User: The target is a bacterial DUF615 domain-containing protein.

Target sequence: MISKPEGKTCKMDTDYKSRTQKKNEDKALQSLGEQLVTLSSGQLLTMGLPDELLSAIELVRKIKSHSARRRQIQYIGVLMRQIDPQEIETSLNRIRSGGIRK

Starting nanobody, numbered sequentially along the chain: QVQLQESGGGLVQPGGSLRLSCAASGFTSSIKTMGWFRQAPGKEREFVAASDWDGSRTNYADSVKGRFTISTDNAKNTVYLQMNSLNSGDTAVYYCAASEKILLIPYDESKYDYWGQGTQVTVSS

Modelled complex:
Amino acid sequence: MISKPEGKTCKMDTDYKSRTQKKNEDKALQSLGEQLVTLSSGQLLTMGLPDELLSAIELVRKIKSHSARRRQIQYIGVLMRQIDPQEIETSLNRIRSGGIRK
Amino acid sequence: QVQLQESGGGLVQPGGSLRLSCAASGFTSSIKTMGWFRQAPGKEREFVAASDWDGSRTNYADSVKGRFTISTDNAKNTVYLQMNSLNSGDTAVYYCAASEKILLIPYDESKYDYWGQGTQVTVSS
Repeated sequence: MISKPEGKTCKMDTDYKSRTQKKNEDKALQSLGEQLVTLSSGQLLTMGLPDELLSAIELVRKIKSHSARRRQIQYIGVLMRQIDPQEIETSLNRIRSGGIRK
Repeated sequence: QVQLQESGGGLVQPGGSLRLSCAASGFTSSIKTMGWFRQAPGKEREFVAASDWDGSRTNYADSVKGRFTISTDNAKNTVYLQMNSLNSGDTAVYYCAASEKILLIPYDESKYDYWGQGTQVTVSS
């Protein structure tokens, strides 16, 4: 079926690839979660994260089991689905450039 | 899909209080953030306050901190703005807004998907 944006509402590529697109989005969220885990508590507080997400990230530091740590990071990714990932990426880029202040 | 209706605006004396309500209807299960914005005549619309839908996080503009309180009642699909110690700088049309995402940057009005029509608040002696 040829894709066509009829009535400005449908994208056949989006419909056809939604399962694959969801997998890619989930992997991207997990990668972002892994990056958040590397931040200090002070850095995390500058991001204004929801309390549940902040607590989940902080807990990773106390987990010694590789499998439990992996599951916690996956849980972090689930929590992040409710947030615009662009806002997270913007905050990470600001923190990583070392300049919250000029 | 989501409709927002503000109420509770009116005329109030300086130092007075007023409580705004915003009732959400339609597909309200999609809402993750509620916010209040205001626009005075001849000014750009500005952020006032925002809350996660479950009430767990709130944010306020500096100009209203300590005077205004945002709260939610999920059973009634309603968000409130309690405004105390009002002054002439608070005179504006107040707009309710909603987002389908939890917002890290709640003062960015481009992140809100739904808007009410506004309710007038006038502070005059």

Model: All the structures and effects on binding described here come from computational prediction, not from laboratory measurement.

User: What does L104F do to the nanobody?

Model: L104, in CDR3, nestles against the target's L49, I83, E87 and I88, and its backbone donates a hydrogen bond to E87. The mutant is expected to be a much weaker binder, and it cannot be placed on the target with confidence. Phenylalanine is also hydrophobic, so its larger, flatter shape is the likely problem. The starting design remains the incumbent.

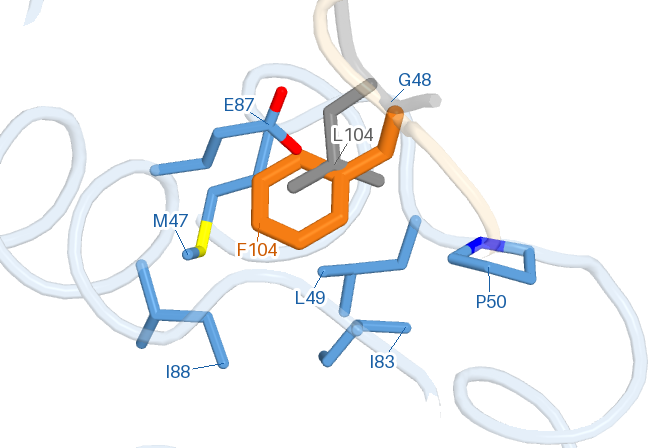
L104F, with the old side chain in gray, the new one in orange and target residues, including L49, I83, E87 and I88, in blue. Each close-up shows one of several predicted models, with close polar atoms joined by dashes; the text goes by what most predictions agree on, which may be fewer bonds.

User: And L103R, one position earlier in CDR3?

Model: L103 only grazes the target's E87. With arginine, predicted affinity rises sharply, and this mutant becomes the incumbent. R103 lies along E87 and forms a salt bridge with it. Elsewhere, the nanobody's I105 gains contact with target T90, while its K111 trades contact with E87 for a hydrogen bond to target Q86. A long, positive side chain probably makes use of an acidic surface that leucine could not.

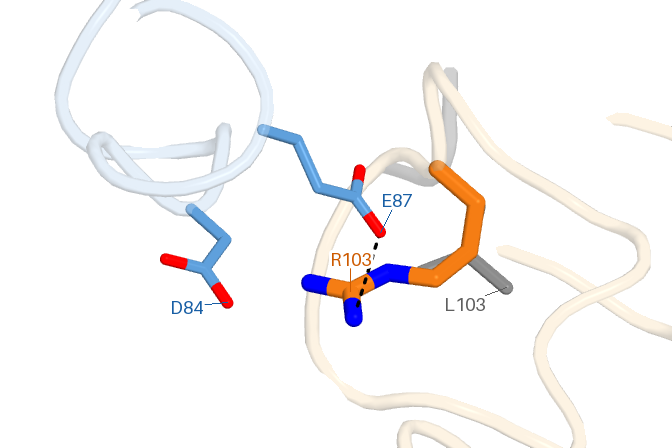
L103R beside target residues D84 and E87.

User: With R103 in place, how does L104Y fare?

Model: L104 still sits among the target's L49, I83, E87 and I88. The substitution is predicted to be strongly deleterious, leaving no reliable binding arrangement. Tyrosine brings both a bulky ring and a polar hydroxyl to a mostly hydrophobic spot, and either may fit poorly. Leucine stays.

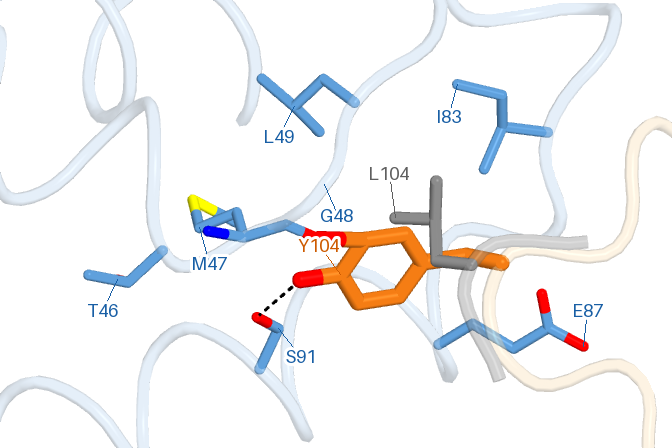
L104Y with nearby target residues, including L49, I83, E87 and S91.

User: What about R103F?

Model: This replaces the arginine that rests against target E87 and pairs with its charge. Predicted affinity falls steeply, and where the mutant would sit is uncertain. An aromatic ring offers surface but cannot form a salt bridge, which plausibly accounts for the loss.

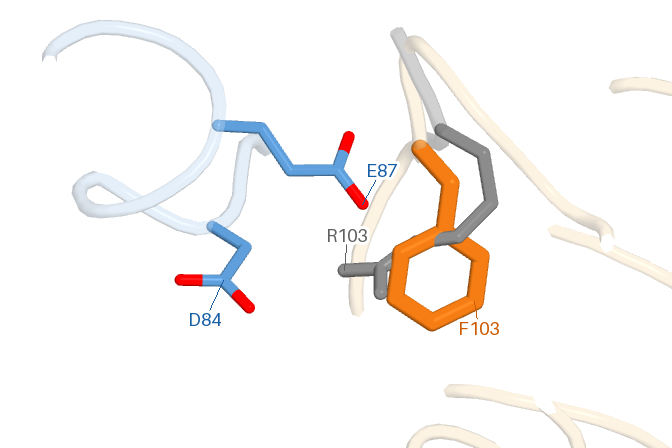
R103F near target residues D84 and E87.

User: What happens with I102Q?

Model: I102, also in CDR3, contacts the target's P50, Q82 and I83, and makes a main-chain hydrogen bond with Q82. Compared with the incumbent, the mutant is expected to be a far weaker binder. No dependable complex emerges. Glutamine has the same backbone groups, so the likelier cause is the loss of a branched, nonpolar side chain against proline and isoleucine.

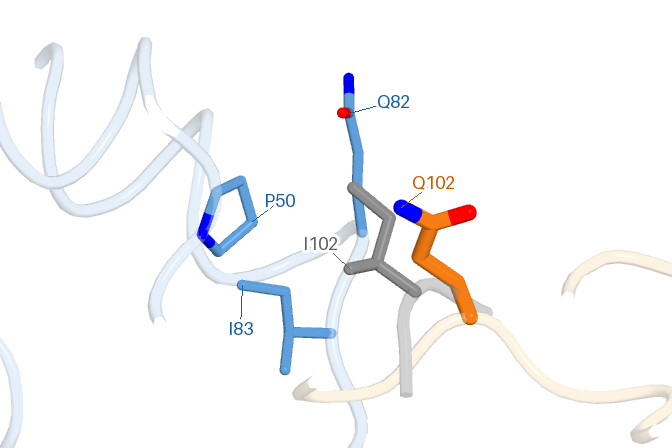
I102Q with target residues P50, Q82 and I83.

User: Over in CDR2, what is the effect of D52R?

Model: D52 has no consistent contact with the target. The substitution is predicted to be beneficial and joins R103 in the new incumbent. R52 hydrogen-bonds to the backbone of target G48, in a loop. The nanobody's R57 gives up its own bond to G48 and its contact with P50, and its I102 loses contact with target I83. Arginine can reach and donate to a backbone carbonyl, which aspartate cannot, though removing a negative charge may help too.

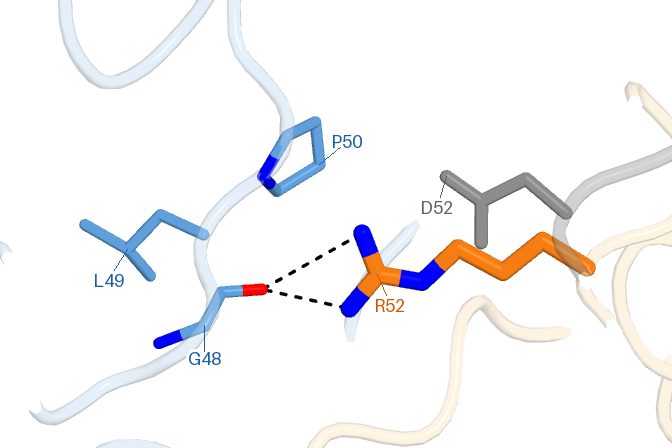
D52R beside target residues G48, L49 and P50.

User: How does R103Q compare with that incumbent?

Model: Here R103 forms salt bridges with both D84 and E87 of the target, and also lies against E87. Predicted affinity drops heavily. Q103 merely brushes E87. Glutamine is polar but shorter and neutral, so hydrogen-bonding ability alone does not seem to replace arginine's charge and reach.

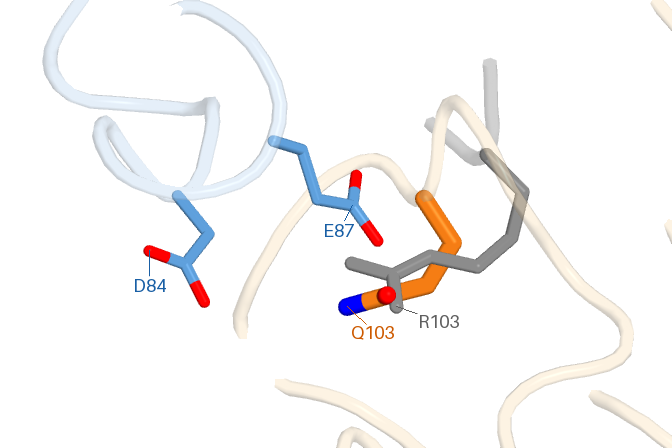
R103Q with target residues D84 and E87.

User: And the CDR3 pair K101I+R103E?

Model: K101 hydrogen-bonds to the backbone of target R81 and leans on Q82 and I83, while R103 pairs with target D84 and E87. Together the substitutions are predicted to be highly deleterious, with no trustworthy placement of the nanobody. Isoleucine lacks lysine's donor group, and glutamate would face negative charges. Either could do harm, and this mutant cannot separate them.

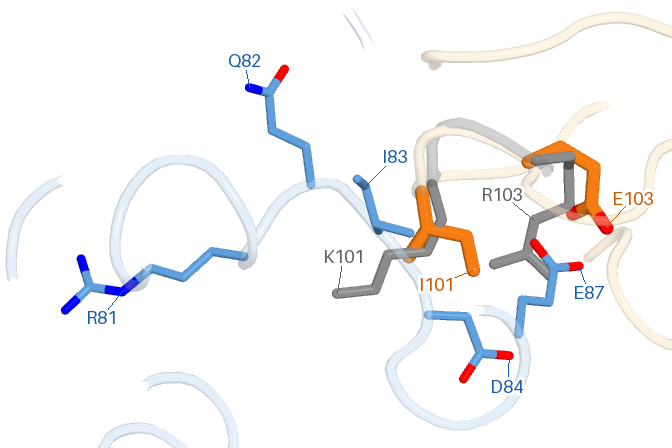
K101I+R103E laid onto the earlier design's pose, with target residues R81, Q82, I83, D84 and E87.

User: What does S30D do in CDR1?

Model: S30 makes no regular contact with the target. The substitution is predicted to be neutral, so the incumbent keeps serine. D30 does not engage the target either, although the nanobody's R103 loses its close packing against target E87. The position is probably too far from the interface for the added charge to matter much.

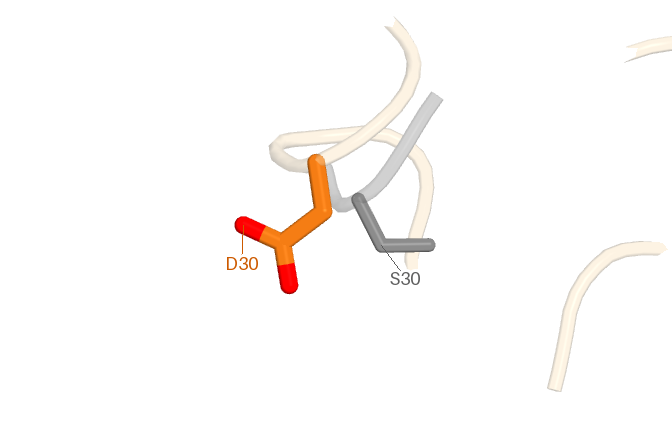
S30D, with no target residue near enough to be drawn.

User: What is the prediction for R103I?

Model: The residue replaced is again the arginine bridging the target's D84 and E87. A much weaker binder is expected. I103 hardly reaches E87, and its neighbors loosen: nanobody L104 loses target I88, and nanobody I105 loses E87 and T90, although K111 picks up contact with E87. This suggests that arginine both supplies charge and helps seat the adjoining stretch of CDR3.

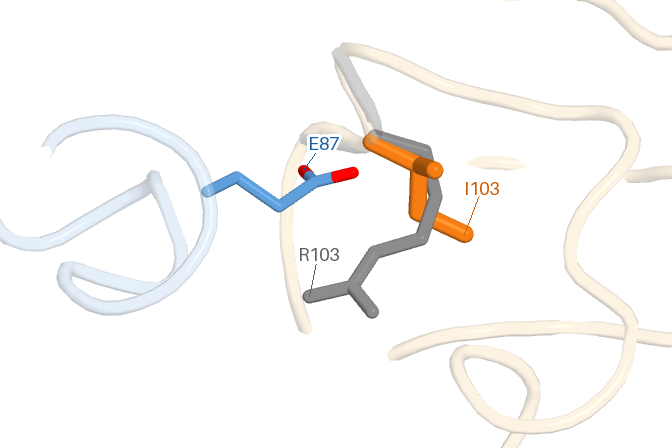
R103I near target E87, with the old binder laid onto the new pose.

User: Farther along CDR3, what about K111Y?

Model: K111 makes a salt bridge with target D84 and a hydrogen bond with Q86. Predicted affinity falls, though less severely than with R103I. Y111 settles against target E87 instead, while the nanobody's R103 and I105 lose their packing there and its K32 loses target Q82. The ring's new contact apparently does not repay the lost polar interactions, so lysine is retained.

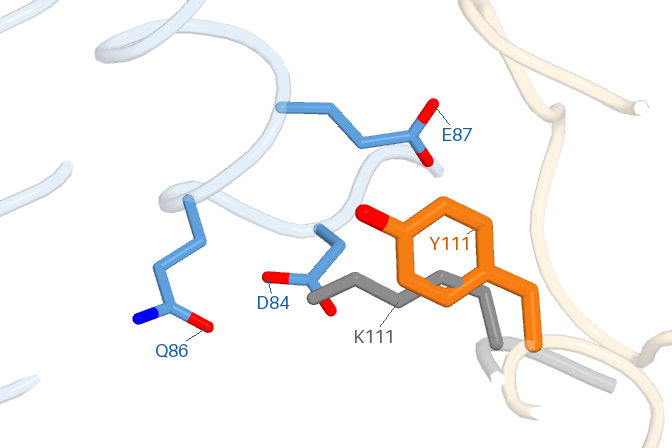
K111Y with target residues D84, Q86 and E87.

User: What does L104F do now that R52 and R103 are both present?

Model: L104 has the same target neighbors as before: L49, I83, E87 and I88. The substitution is again predicted to be strongly deleterious. This time the complex can be modelled. F104 keeps the backbone hydrogen bond to E87 and touches L49, P50, I83 and I88, but no longer packs against E87. Those contacts alone do not explain so large a drop. Taken with the earlier aromatic mutants, it suggests that the site suits leucine's shape better than a ring.

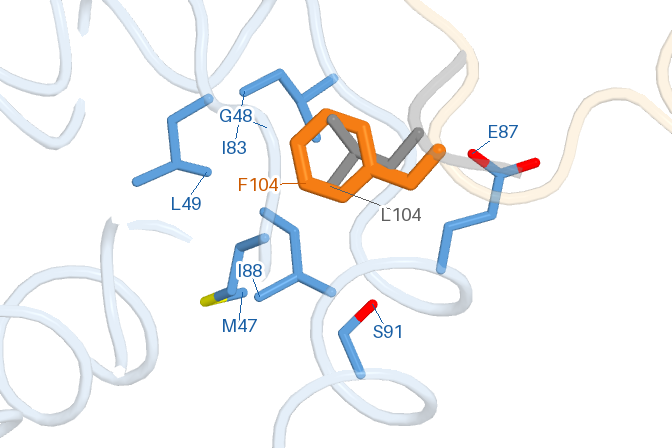
L104F among target residues including L49, I83, E87 and I88.

User: And R52I?

Model: R52 supplies the hydrogen bond to the backbone of target G48. This mutant is expected to be a weaker binder than the incumbent. I52 makes no lasting contact. The nanobody's R57 now bonds to the backbone of target L49 and forms a salt bridge with target D51, and its I102 regains I83, but its K111 loses Q86. Since isoleucine is uncharged, arginine's advantage probably goes beyond simply removing the original aspartate.

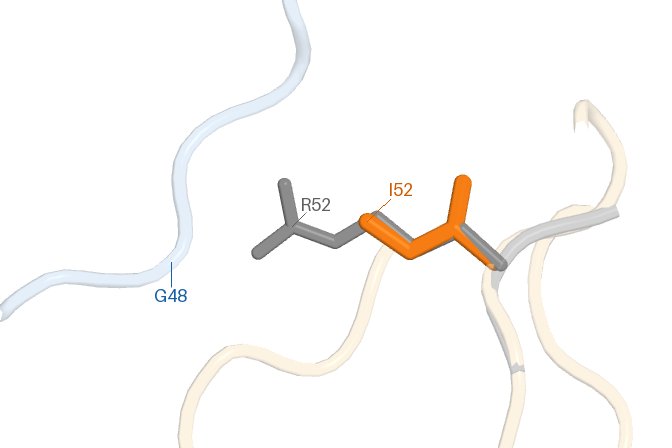
R52I near target G48, with the old binder laid onto the new pose.

User: How does I105Y+E109Q turn out?

Model: Both positions are in CDR3. I105 rests on the target's E87 and T90, while E109 has no stable target contact. Predicted affinity rises, making this double mutant the incumbent. Y105 keeps those contacts, extends along the target helix to R94, and hydrogen-bonds to S91, including its backbone. Q109 stays out of contact. The tyrosine's wider coverage is a plausible cause, but removing a negative charge at 109 may also contribute, and neither substitution appears alone.

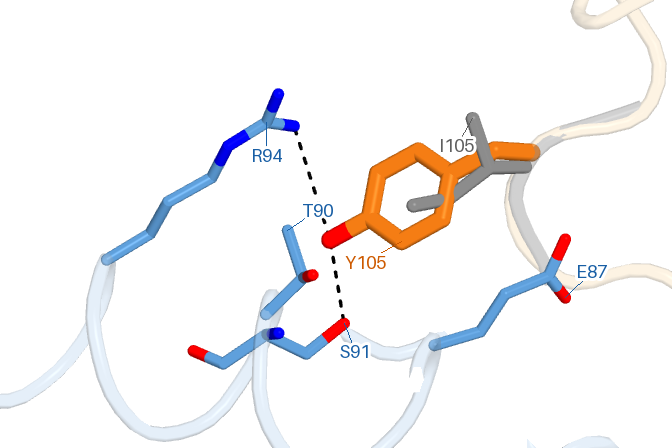
I105Y with target residues E87, T90, S91 and R94.

User: What about Y107H?

Model: Y107, in CDR3, only skims the target's R94. Predicted affinity is essentially unchanged, and the incumbent stands. H107 has no persistent target contact, suggesting that the glancing one contributes little.

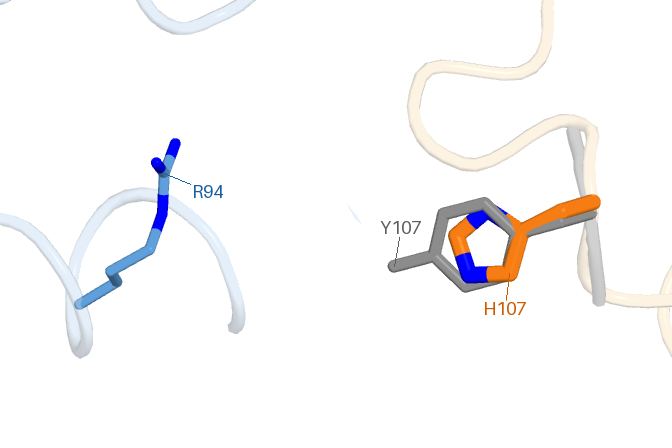
Y107H near target R94.

User: And Y105F+D113K?

Model: Y105 covers the target's E87, T90 and R94 and hydrogen-bonds to S91, whereas D113, also in CDR3, does not steadily touch the target. The pair is predicted to be neutral and is not carried forward. F105 loses the hydrogen bonds but lies against E87, T90, S91 and R94, and K113 forms no steady contact. The ring may therefore matter more than the hydroxyl, although compensation by D113K cannot be excluded.

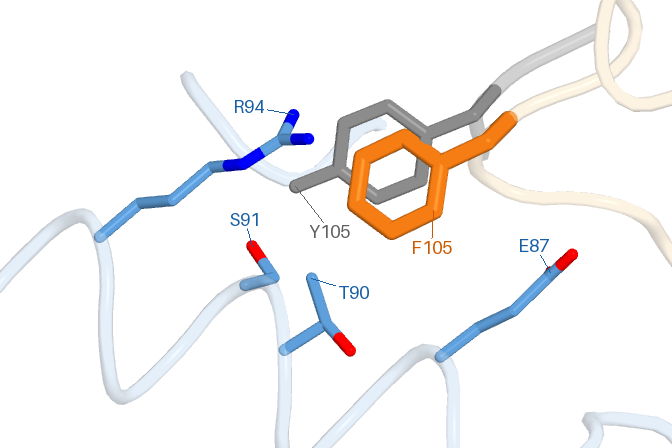
Y105F with target residues E87, T90, S91 and R94.

User: Which design is best overall?

Model: It is the incumbent carrying D52R+L103R+I105Y+E109Q. It is expected to be a much stronger binder than the starting nanobody, and its interface is predicted with confidence.

Final sequence: QVQLQESGGGLVQPGGSLRLSCAASGFTSSIKTMGWFRQAPGKEREFVAASRWDGSRTNYADSVKGRFTISTDNAKNTVYLQMNSLNSGDTAVYYCAASEKIRLYPYDQSKYDYWGQGTQVTVSS

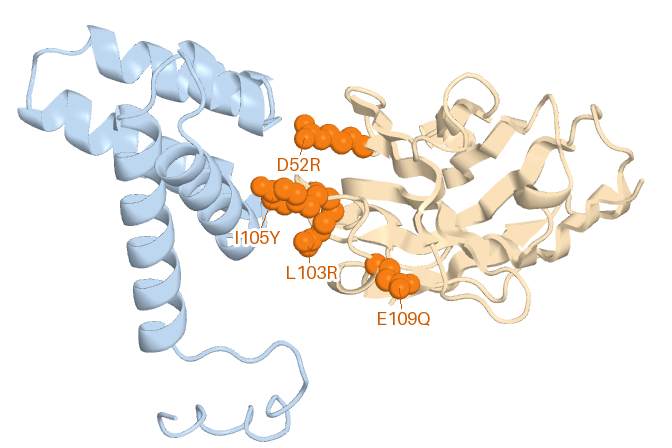
The whole final complex, with the target in pale blue, the nanobody in pale orange and the side chains that differ from the start as orange spheres.

User: What does this target want from a binder?

Model: The predictions favor an interface carried mainly by CDR3, with a nonpolar center and positive charges alongside. At the center, they favor isoleucine at nanobody position 102, against target P50 and Q82, and leucine at 104, against L49, I83, E87 and I88. Both also make hydrogen bonds through their backbones.

For the acidic patch of target D84 and E87, they favor arginine at 103 and lysine at 111. An aromatic ring at 105 appears to suit the helix from E87 to R94, though that evidence comes from paired substitutions. Long, positive donors serve the target's backbone: nanobody R52 reaches G48, and K101, never changed alone, reaches R81.

Nanobody positions 30 and 107 look tolerant of the changes tried. The predictions argue against aromatic rings at 104, glutamine at 102, and giving up the positive side chain at 52, 111 or, above all, 103.